The starting design is a 66-residue helical minibinder against 8-oxo-dGTP diphosphatase. Its long first helix lies across a largely loop-built surface of the target, with a loop and the short third helix adding contacts alongside. Every structure and effect described here comes from a structure prediction model, and none was measured.

Target: MGHSTVVDELPVENVDGPVLISFERLREEGLCRLDRSVRLTGSLVVLWCAGKCLIVFNRSRQAWELPGGMLDPGESPREAAIRELDEESGQRPDTLDFAGVAQTRGAPDHRPAFLAIYRGQIASPLTFTPNDEISECAWWDPRGDLAGLFPGAAALARLCQ

Starting binder: MKRLSELSPEERREYWKRKTFERKKKRIKKRYEELKKKGKEKGLDNLEEIADKYNFNPEYLKLLYG

Structure prediction before any mutation:
């Protein structure tokens, strides 16, 4: 075996970006029972194709990330996940499953937030066209390393296989 | 007249942040205006009250309205 299984310990530290504090598996209906002192601000998507995870390169943050972003006003976390995935990668899977809730802390202000995490699979990726927000998409093998991928995003991807 | 390559790392990050937000601005304003109208019918009149009622992050809108 040329490769050890990676086991992520939480919190996942990150000096220059968001910190993944925790990941909790729950049913989607449980979102309304989250600790009210922390705001649910957005959604992320862990999308799989042939054992590789979709990641996108954000121009403003100069980093690889999972697809996702902040909720629009009045938008559900599931709606945001679907919208952000399409906008950032062009992918439109038939289904996304709710995987759980991540608690993160932003840099540099260290403000905590909940993110709803969705996961899915596709057989045949659709074409991506770069835009002002996202310059590139890639299918990342989680057994390898990727410079510039936020450690918390890598951990979430492995937690949501 | 500056090129992207002449900007500092912080300036480049802000440049792309602004470009991205301008592209999304119309959709976000439309959704907020719809919610503001609904909130007004219930006596809510400021961003923080409306954000709390309809469960979104008011910081995301500050760039639109100053």
């Amino acid at each position: 075996m040329g490769h050890s299984t990676v086991v992520d310990e939480l919190p996942v530290e990150n000096v220059d970006g968001p910190v993944l504090i925790s990941f909790e598996r729950l049913r989607e209906e449980g979102l309304c029972r989250l600790d009210r002192s922390v705001r649910l601000t957005g959604s992320l998507v862990v999308l799989w194709c042939a054992g590789k995870c979709l990641i996108v390169f954000n121009r403003s943050r100069q980093a690889w990330e999972l697809p996702g972003g902040m909720l629009d006003p009045g938008e559900s976390p599931r709606e945001a996940a679907i919208r952000e995935l399409d906008e950032e990668s062009g992918q439109r899977p038939d289904t996304l499953d709710f995987a759980g809730v991540a608690q993160t802390r932003g840099a540099p202000d260290h403000r905590p937030a909940f993110l709803a995490i969705y996961r899915g699979q596709i057989a045949s990726p659709l074409t991506f066209t770069p835009n002002d927000e996202i310059s590139e998409c890639a299918w990342w093998d989680p057994r390898g390393d990727l410079a510039g991928l936020f450690p918390g995003a890598a951990a979430l991807a492995r937690l949501c296989q | 007249m500056k090129r992207l390559s002449e900007l500092s790392p912080e300036e480049r990050r802000e440049y792309w942040k602004r470009k991205t937000f301008e592209r999304k601005k119309k959709r976000i304003k439309k959704r907020y205006e719809e919610l503001k109208k609904k909130g007004k019918e219930k006596g809510l009149d400021n961003l923080e009250e409306i954000a709390d009622k309809y469960n979104f992050n008011p910081e995301y809108l500050k760039l639109l309205y100053g």

At one end of the site, binder Arg13, Trp16, Lys19, Thr20 and Lys24 cover target Arg59, Ser60, Asp132 and Glu133. In the middle, binder Arg27 forms salt bridges with target Asp72 and Glu87. Binder Ile28, Arg31, Leu35 and Phe56 gather around target Pro73, while binder Asn57 and Tyr60 meet target Arg39 and Met70, respectively. Below, residues belong to the binder unless marked as the target's.

## Mutant 1

The swaps are tyrosine in place of Trp16, valine in place of Thr20 and leucine in place of Asn57. Trp16 rests on target Arg59, Ser60 and Asp132, Thr20 on target Glu133, and Asn57 on target Arg39. The combination seems highly favorable to predicted binding, and it becomes the running best.

Tyr16 keeps the packing and adds a hydrogen bond to target Arg59, Val20 stays on target Glu133, and Leu57 reaches target Thr41 and Met70 as well as Arg39. Tyr54 gains a backbone hydrogen bond with target Gly74, although salt bridges to target Glu87 and Glu133 disappear. Added hydrogen bonding and nonpolar packing plausibly help, but no swap can be credited alone.

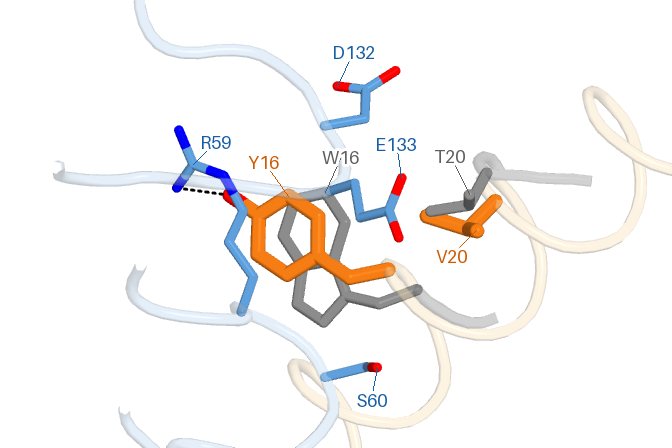
Tyrosine in place of Trp16 and valine in place of Thr20 by target Arg59, Ser60, Asp132 and Glu133, with old side chains gray, new ones orange and target residues blue. Here and below, any dashes link polar atoms that lie close in one sampled model; the discussion ignores those that don't recur across predictions.

## Mutant 2

Glutamine goes in place of Arg13, lysine in place of Arg27 and isoleucine in place of Tyr60. Arg13 and Tyr60 hydrogen-bond to the target backbone at Ser60 and Leu71, respectively, and Arg27 pairs with target Asp72. Predicted engagement wanes sharply, and the binder has no reliable placement. Lysine preserves the charge, but isoleucine's side chain cannot hydrogen-bond, which may contribute.

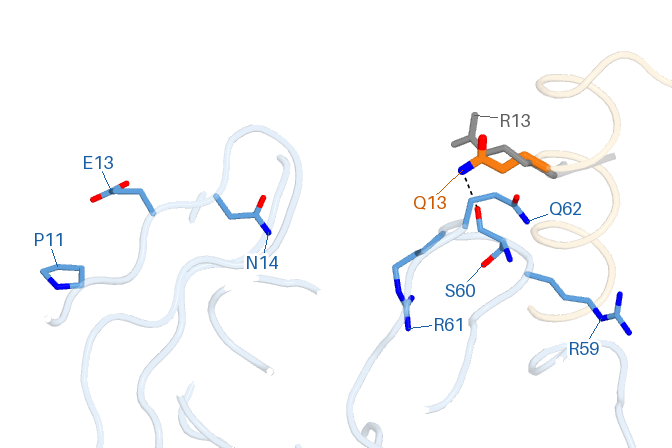
Glutamine in place of Arg13, near target Ser60 and Gln62.

## Mutant 3

This one has methionine in place of Arg13, isoleucine in place of Val20 and glycine in place of Arg27, whose respective partners include target Ser60, Glu133 and Asp72. The result is a large loss of predicted affinity, with no trustworthy complex. Removing two arginines probably sacrifices useful polar contacts, and glycine may loosen the helix.

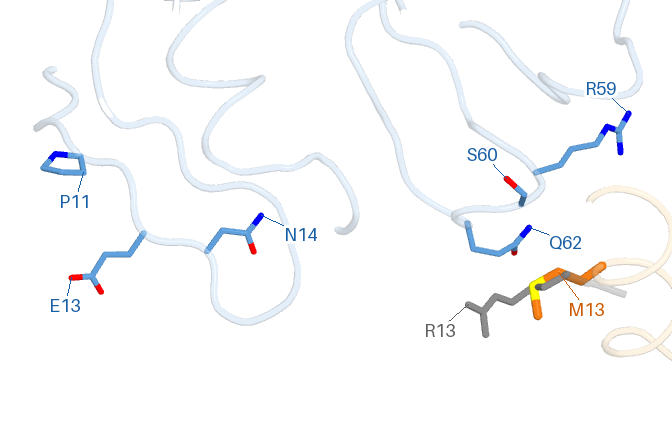
Methionine in place of Arg13, near target Ser60 and Gln62.

## Mutant 4

Leucine goes in place of both Tyr16 and Tyr60, and serine in place of Leu57. The tyrosines hydrogen-bond to target Arg59 and Leu71, and Leu57 covers target Arg39, Thr41 and Met70. In the running best, these swaps appear very unfavorable to modelled binding.

Leu16 only leans on target Arg59, Leu60 grazes target Pro73, and Ser57 holds no lasting contact. Lost hydrogen bonds and thinner packing are the likely cost.

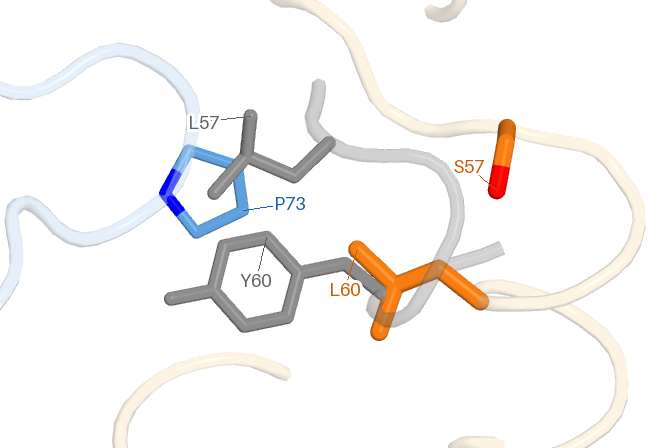
Leucine in place of Tyr60 and serine in place of Leu57 near target Pro73, with the old binder laid onto the new pose.

## Mutant 5

Here we have glutamine in place of Arg13, glycine in place of Tyr16 and tyrosine in place of Ile28. Arg13 and Tyr16 both touch target Ser60, while Ile28 sits against target Asp72 and Pro73. Computed engagement falls steeply, and the binding geometry is uncertain. Glycine strips away a packing ring, and tyrosine might crowd the proline.

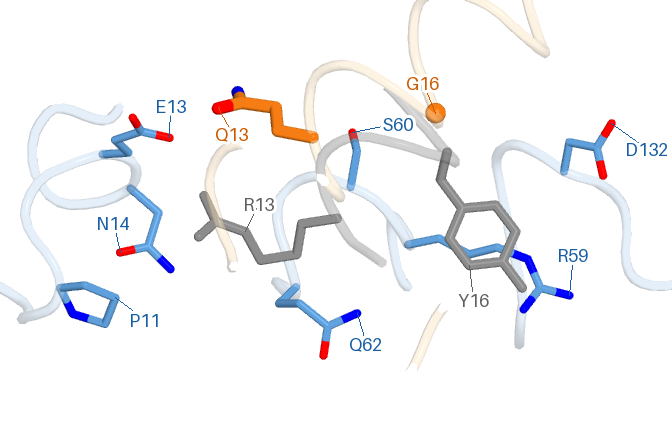
Glutamine in place of Arg13 and glycine in place of Tyr16, laid onto the earlier pose by target Arg59, Ser60 and Asp132.

## Mutant 6

The swaps are methionine in place of Lys24, valine in place of Arg31 and tryptophan in place of Leu57. Lys24 skims target Met70, Leu57 lies against it, and Arg31 hydrogen-bonds to the backbone of target Pro73. Predicted affinity drops heavily, with no convincing arrangement. Valine cannot supply that hydrogen bond, and tryptophan may be too bulky.

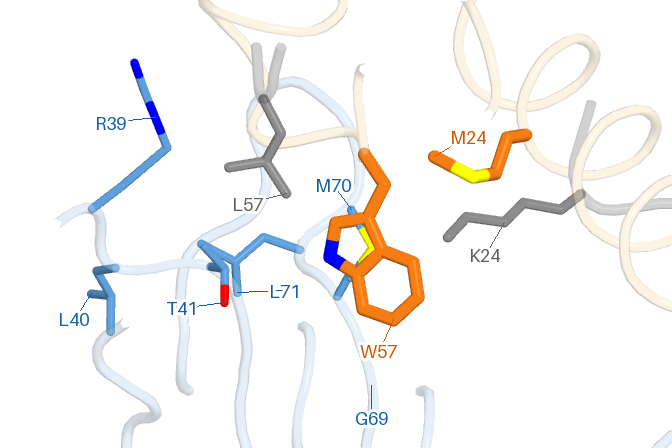
Tryptophan in place of Leu57 and methionine in place of Lys24, laid onto the earlier pose by target Arg39, Thr41 and Met70.

## Mutant 7

Tyrosine goes in place of Arg27, histidine in place of Arg31 and leucine in place of Tyr60. The originals make polar contacts with target Asp72, Pro73 and Leu71, respectively. This set looks strongly unfavorable to predicted binding. The model cannot settle the binder, perhaps because three attachments to one target loop change together.

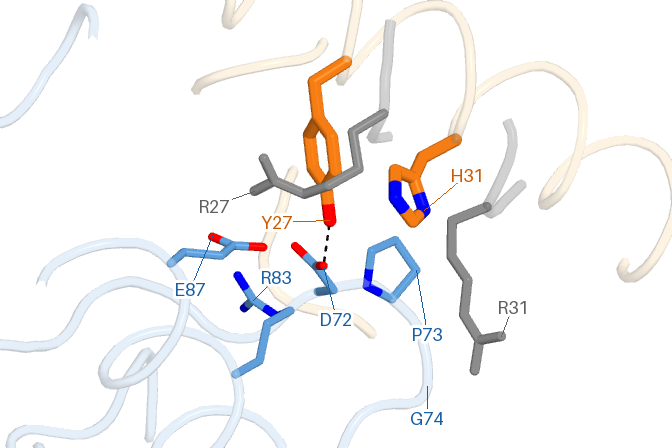
Tyrosine in place of Arg27 and histidine in place of Arg31, near target Asp72, Pro73 and Glu87.

## Mutant 8

This mutant carries valine in place of Tyr16, isoleucine in place of Lys19 and aspartate in place of Leu57. Tyr16 bonds to target Arg59, Lys19 forms a salt bridge with target Asp132, and Leu57 contacts target Met70. Modelled engagement weakens greatly, leaving no dependable contacts to inspect. Plausibly the polarity is mismatched, with greasy groups facing charges and a charge facing methionine.

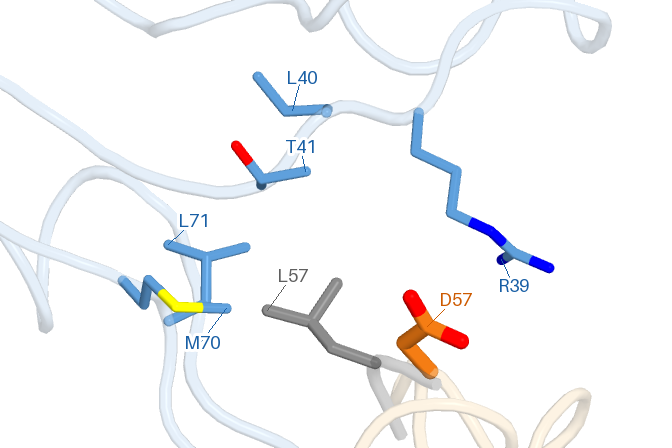
Aspartate in place of Leu57, near target Arg39, Thr41 and Met70.

## Mutant 9

Tryptophan returns in place of Tyr16, with methionine in place of Ile28 and serine in place of Leu57. The outgoing residues touch target Arg59, Pro73 and Met70, respectively. A large predicted affinity loss follows, and the placement is unresolved. Tryptophan fits in the starting design, so it seems unlikely to explain the unresolved placement alone.

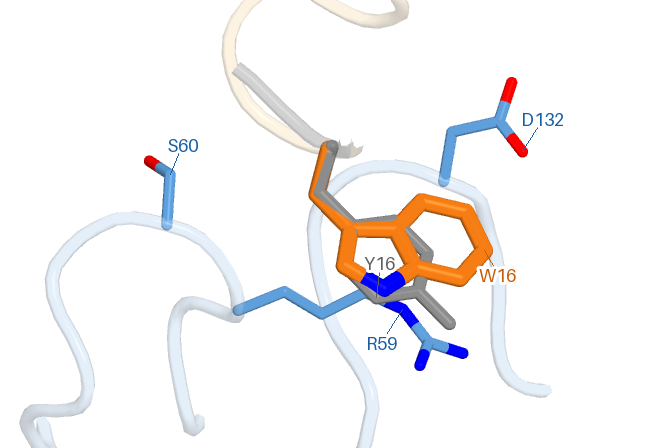
Tryptophan in place of Tyr16, near target Arg59, Ser60 and Asp132.

## Mutant 10

Histidine goes in place of Arg27, lysine in place of Ile28 and phenylalanine in place of Leu57. Arg27 and Ile28 both meet target Asp72, and Leu57 meets target Thr41 and Met70. The trio seems very detrimental to computed binding. Without a credible complex, a lost salt bridge and disturbed packing are only guesses.

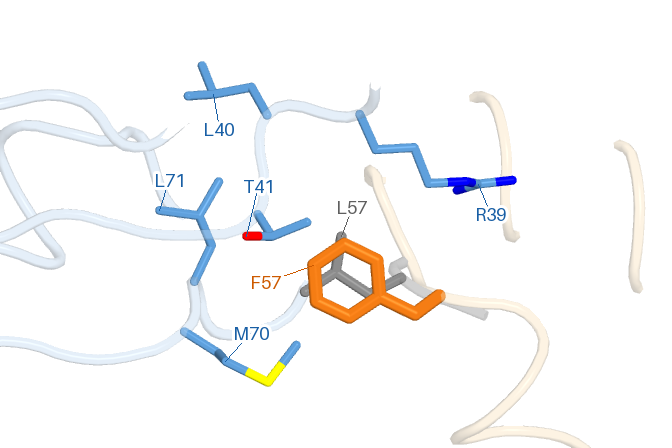
Phenylalanine in place of Leu57, near target Arg39, Thr41 and Met70.

## Mutant 11

The swaps are glutamate in place of Lys29, tyrosine in place of Phe56 and leucine in place of Tyr60. Lys29 has no regular partner, Phe56 touches target Pro73, and Tyr60 spans target Met70 through Pro73. Predicted engagement fades markedly.

Glu29 stays out of contact and Tyr56 keeps the proline, but Leu60 retains only target Met70. That points toward position 60 and its lost backbone hydrogen bond, without isolating it.

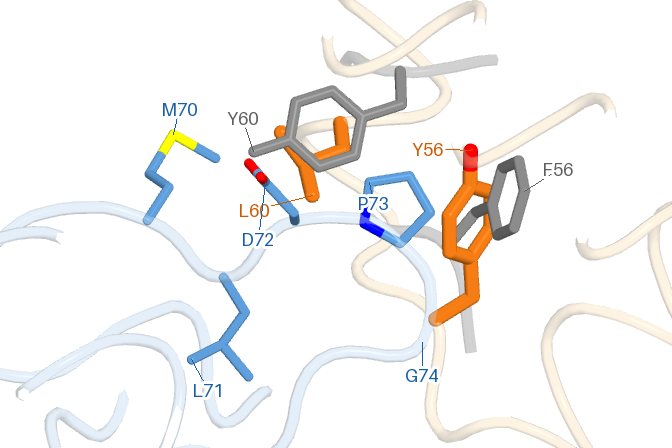
Leucine in place of Tyr60 and tyrosine in place of Phe56, along target Met70 through Gly74.

## Mutant 12

Isoleucine goes in place of both Leu57 and Leu63, and glutamine in place of Gly66. Only Leu57 steadily touches the target, at Arg39, Thr41 and Met70. This gives a loss of predicted affinity, though a milder one than the preceding losses.

Ile57 keeps target Thr41 and Met70 but misses Arg39, and Tyr54 stops packing against target Gly74. Side-chain shape may therefore matter at 57, beyond simple greasiness.

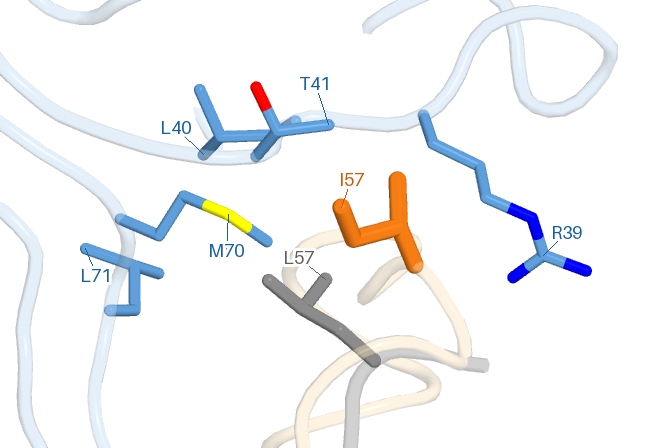
Isoleucine in place of Leu57, near target Arg39, Thr41 and Met70.

## Mutant 13

Here it is aspartate in place of Arg13, arginine in place of Tyr16 and methionine in place of Leu57, which contact target Ser60, Arg59 and Met70, respectively. Together they appear highly unfavorable to predicted binding, and no clear docking emerges. One possible factor is repulsion between the new arginine and target Arg59.

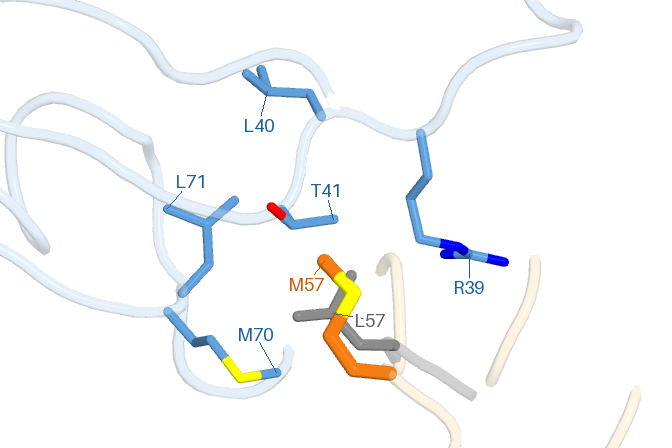
Methionine in place of Leu57, near target Arg39, Thr41 and Met70.

## Mutant 14

Leucine goes in place of Tyr16 and Tyr60, and glutamine in place of Lys19. Their polar partners are target Arg59, Leu71 and Asp132, respectively. Modelled engagement declines steeply.

The binder shifts: Leu16 just brushes target Arg59, Gln19 has no stable partner, and Leu60 holds only target Met70. Keeping Leu57 apparently cannot make up for the missing polar anchors.

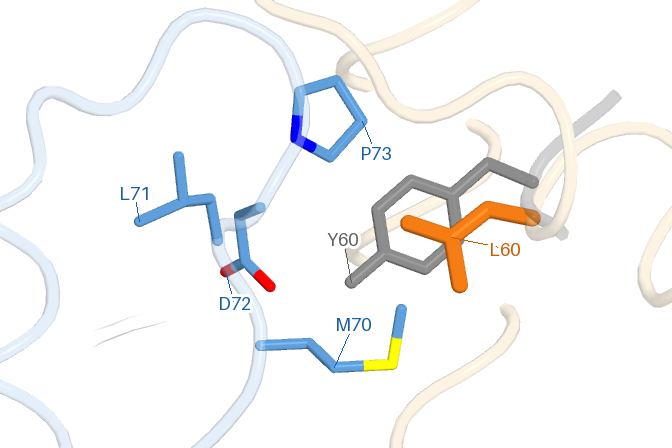
Leucine in place of Tyr60, along target Met70 through Pro73.

## Mutant 15

This one puts serine in place of Leu57, tyrosine in place of Pro58 and leucine in place of Tyr60. Leu57 and Pro58 share target Arg39, and Tyr60 lines target Met70 through Pro73. Predicted affinity is far lower, with no reliable placement. The swaps probably dismantle the contact patch around the start of the third helix.

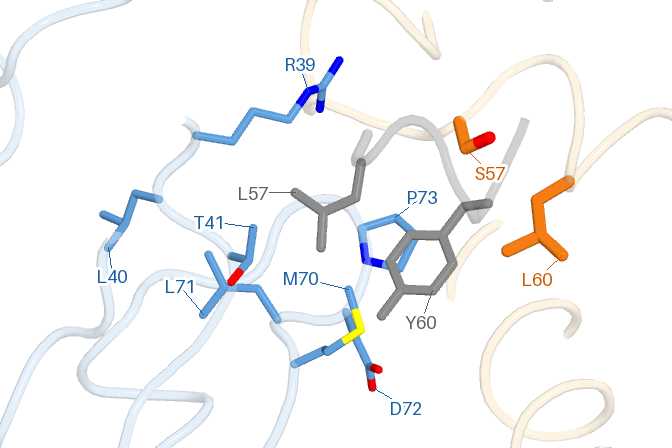
Leucine in place of Tyr60 and serine in place of Leu57, near target Arg39, Met70 and Pro73.

## Mutant 16

Serine in place of Leu57 and leucine in place of Tyr60 now come with tyrosine in place of Lys42. Leu57 and Tyr60 both contact target Met70, while Lys42 lies off the interface. The set seems strongly adverse to computed binding.

Neither Tyr42 nor Ser57 holds the target, and Leu60 scarcely reaches target Pro73. Salt bridges to target Glu87 and Glu133 return, but seemingly cannot offset the lost packing and hydrogen bond.

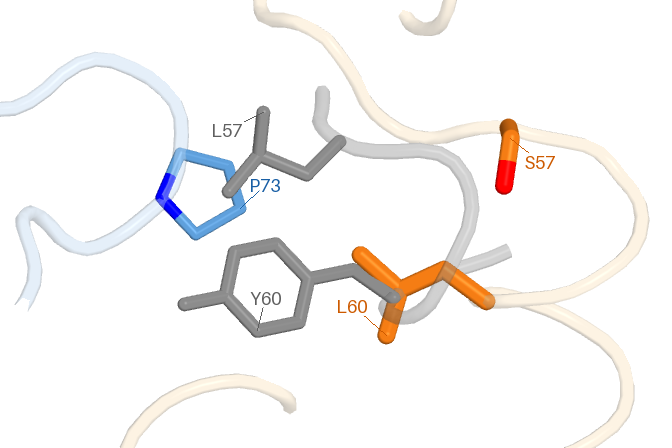
Leucine in place of Tyr60 and serine in place of Leu57 by target Pro73, with the old binder overlaid on the new pose.

## Mutant 17

Threonine goes in place of Val20, tyrosine in place of Pro58 and leucine in place of Tyr60, whose partners include target Glu133, Arg39 and Leu71, respectively. Expected engagement diminishes greatly, and the complex is poorly defined. The starting design accommodates threonine, so the two third-helix swaps are the likelier cause.

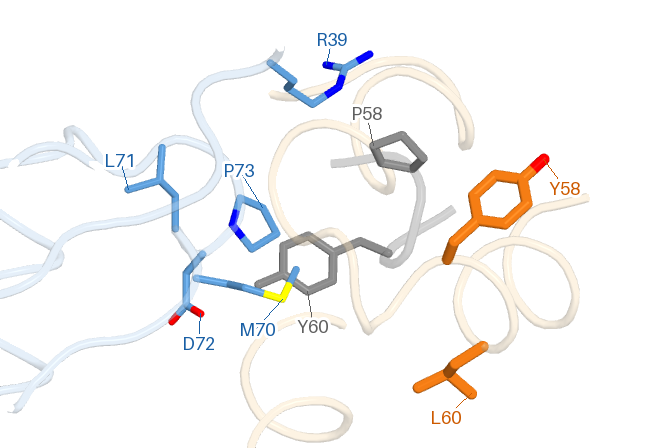
Leucine in place of Tyr60 and tyrosine in place of Pro58, laid onto the earlier pose by target Arg39, Met70 and Pro73.

## Mutant 18

The swaps are histidine in place of Tyr60, glutamate in place of Lys62 and isoleucine in place of Leu63. Only Tyr60 has steady target contacts, lining Met70 through Pro73 and hydrogen-bonding to the Leu71 backbone. The result is a gain in predicted affinity, and this becomes the running best.

His60 keeps that hydrogen bond and the packing on target Asp72 and Pro73, while Glu62 and Ile63 remain off the interface. A polar ring can apparently do a job here that leucine cannot. Arg27 also regains its bridge to target Glu87, but that happens in several losing mutants too, so the contacts do not fully explain the gain.

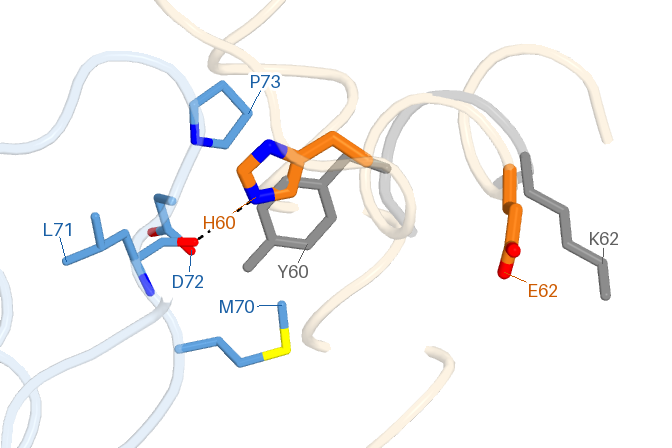
Histidine in place of Tyr60 and glutamate in place of Lys62, with target Met70 through Pro73.

## What the target wants

The best design overall combines mutants 1 and 18, carrying Tyr16, Val20, Leu57, His60, Glu62 and Ile63. It is predicted to bind far better than the start, with a confidently modelled interface.

Final binder: MKRLSELSPEERREYYKRKVFERKKKRIKKRYEELKKKGKEKGLDNLEEIADKYNFLPEHLEILYG

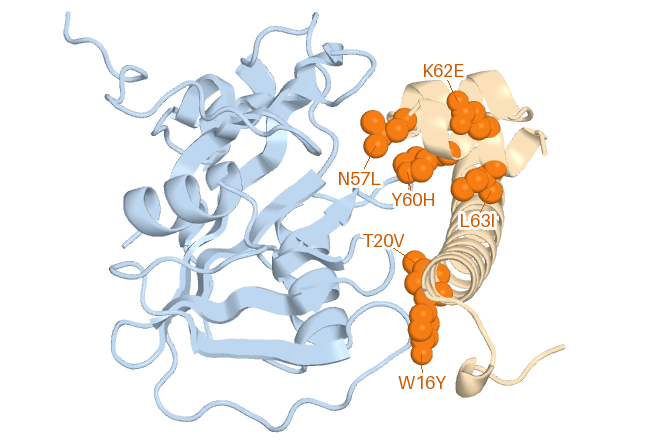
The whole final complex, with the target pale blue, the binder pale orange and side chains that differ from the start as orange spheres.

The predictions favor a close grip on target Met70 through Pro73. That means a hydrogen-bonding ring at binder position 60, histidine or tyrosine, for the backbone of target Leu71. Nonpolar Ile28, Leu35 and Phe56 surround target Pro73, Arg31 bonds to its backbone, and leucine at 57 covers target Thr41 and Met70.

Elsewhere on the first helix, they favor Arg27 facing target Asp72 and Glu87, Tyr16 bonding to target Arg59, and Arg13 reaching the backbone of target Ser60. Lys19, Val20 and Arg23 meet the acidic target pair Asp132 and Glu133.

They disfavor aliphatic residues at 60, small polar or bulky aromatic ones at 57, losing the ring at 16, and replacing the arginines at 13, 27 or 31. Every mutant changes three residues at once, so these preferences are inferences, best supported at the repeatedly varied positions 16, 57 and 60.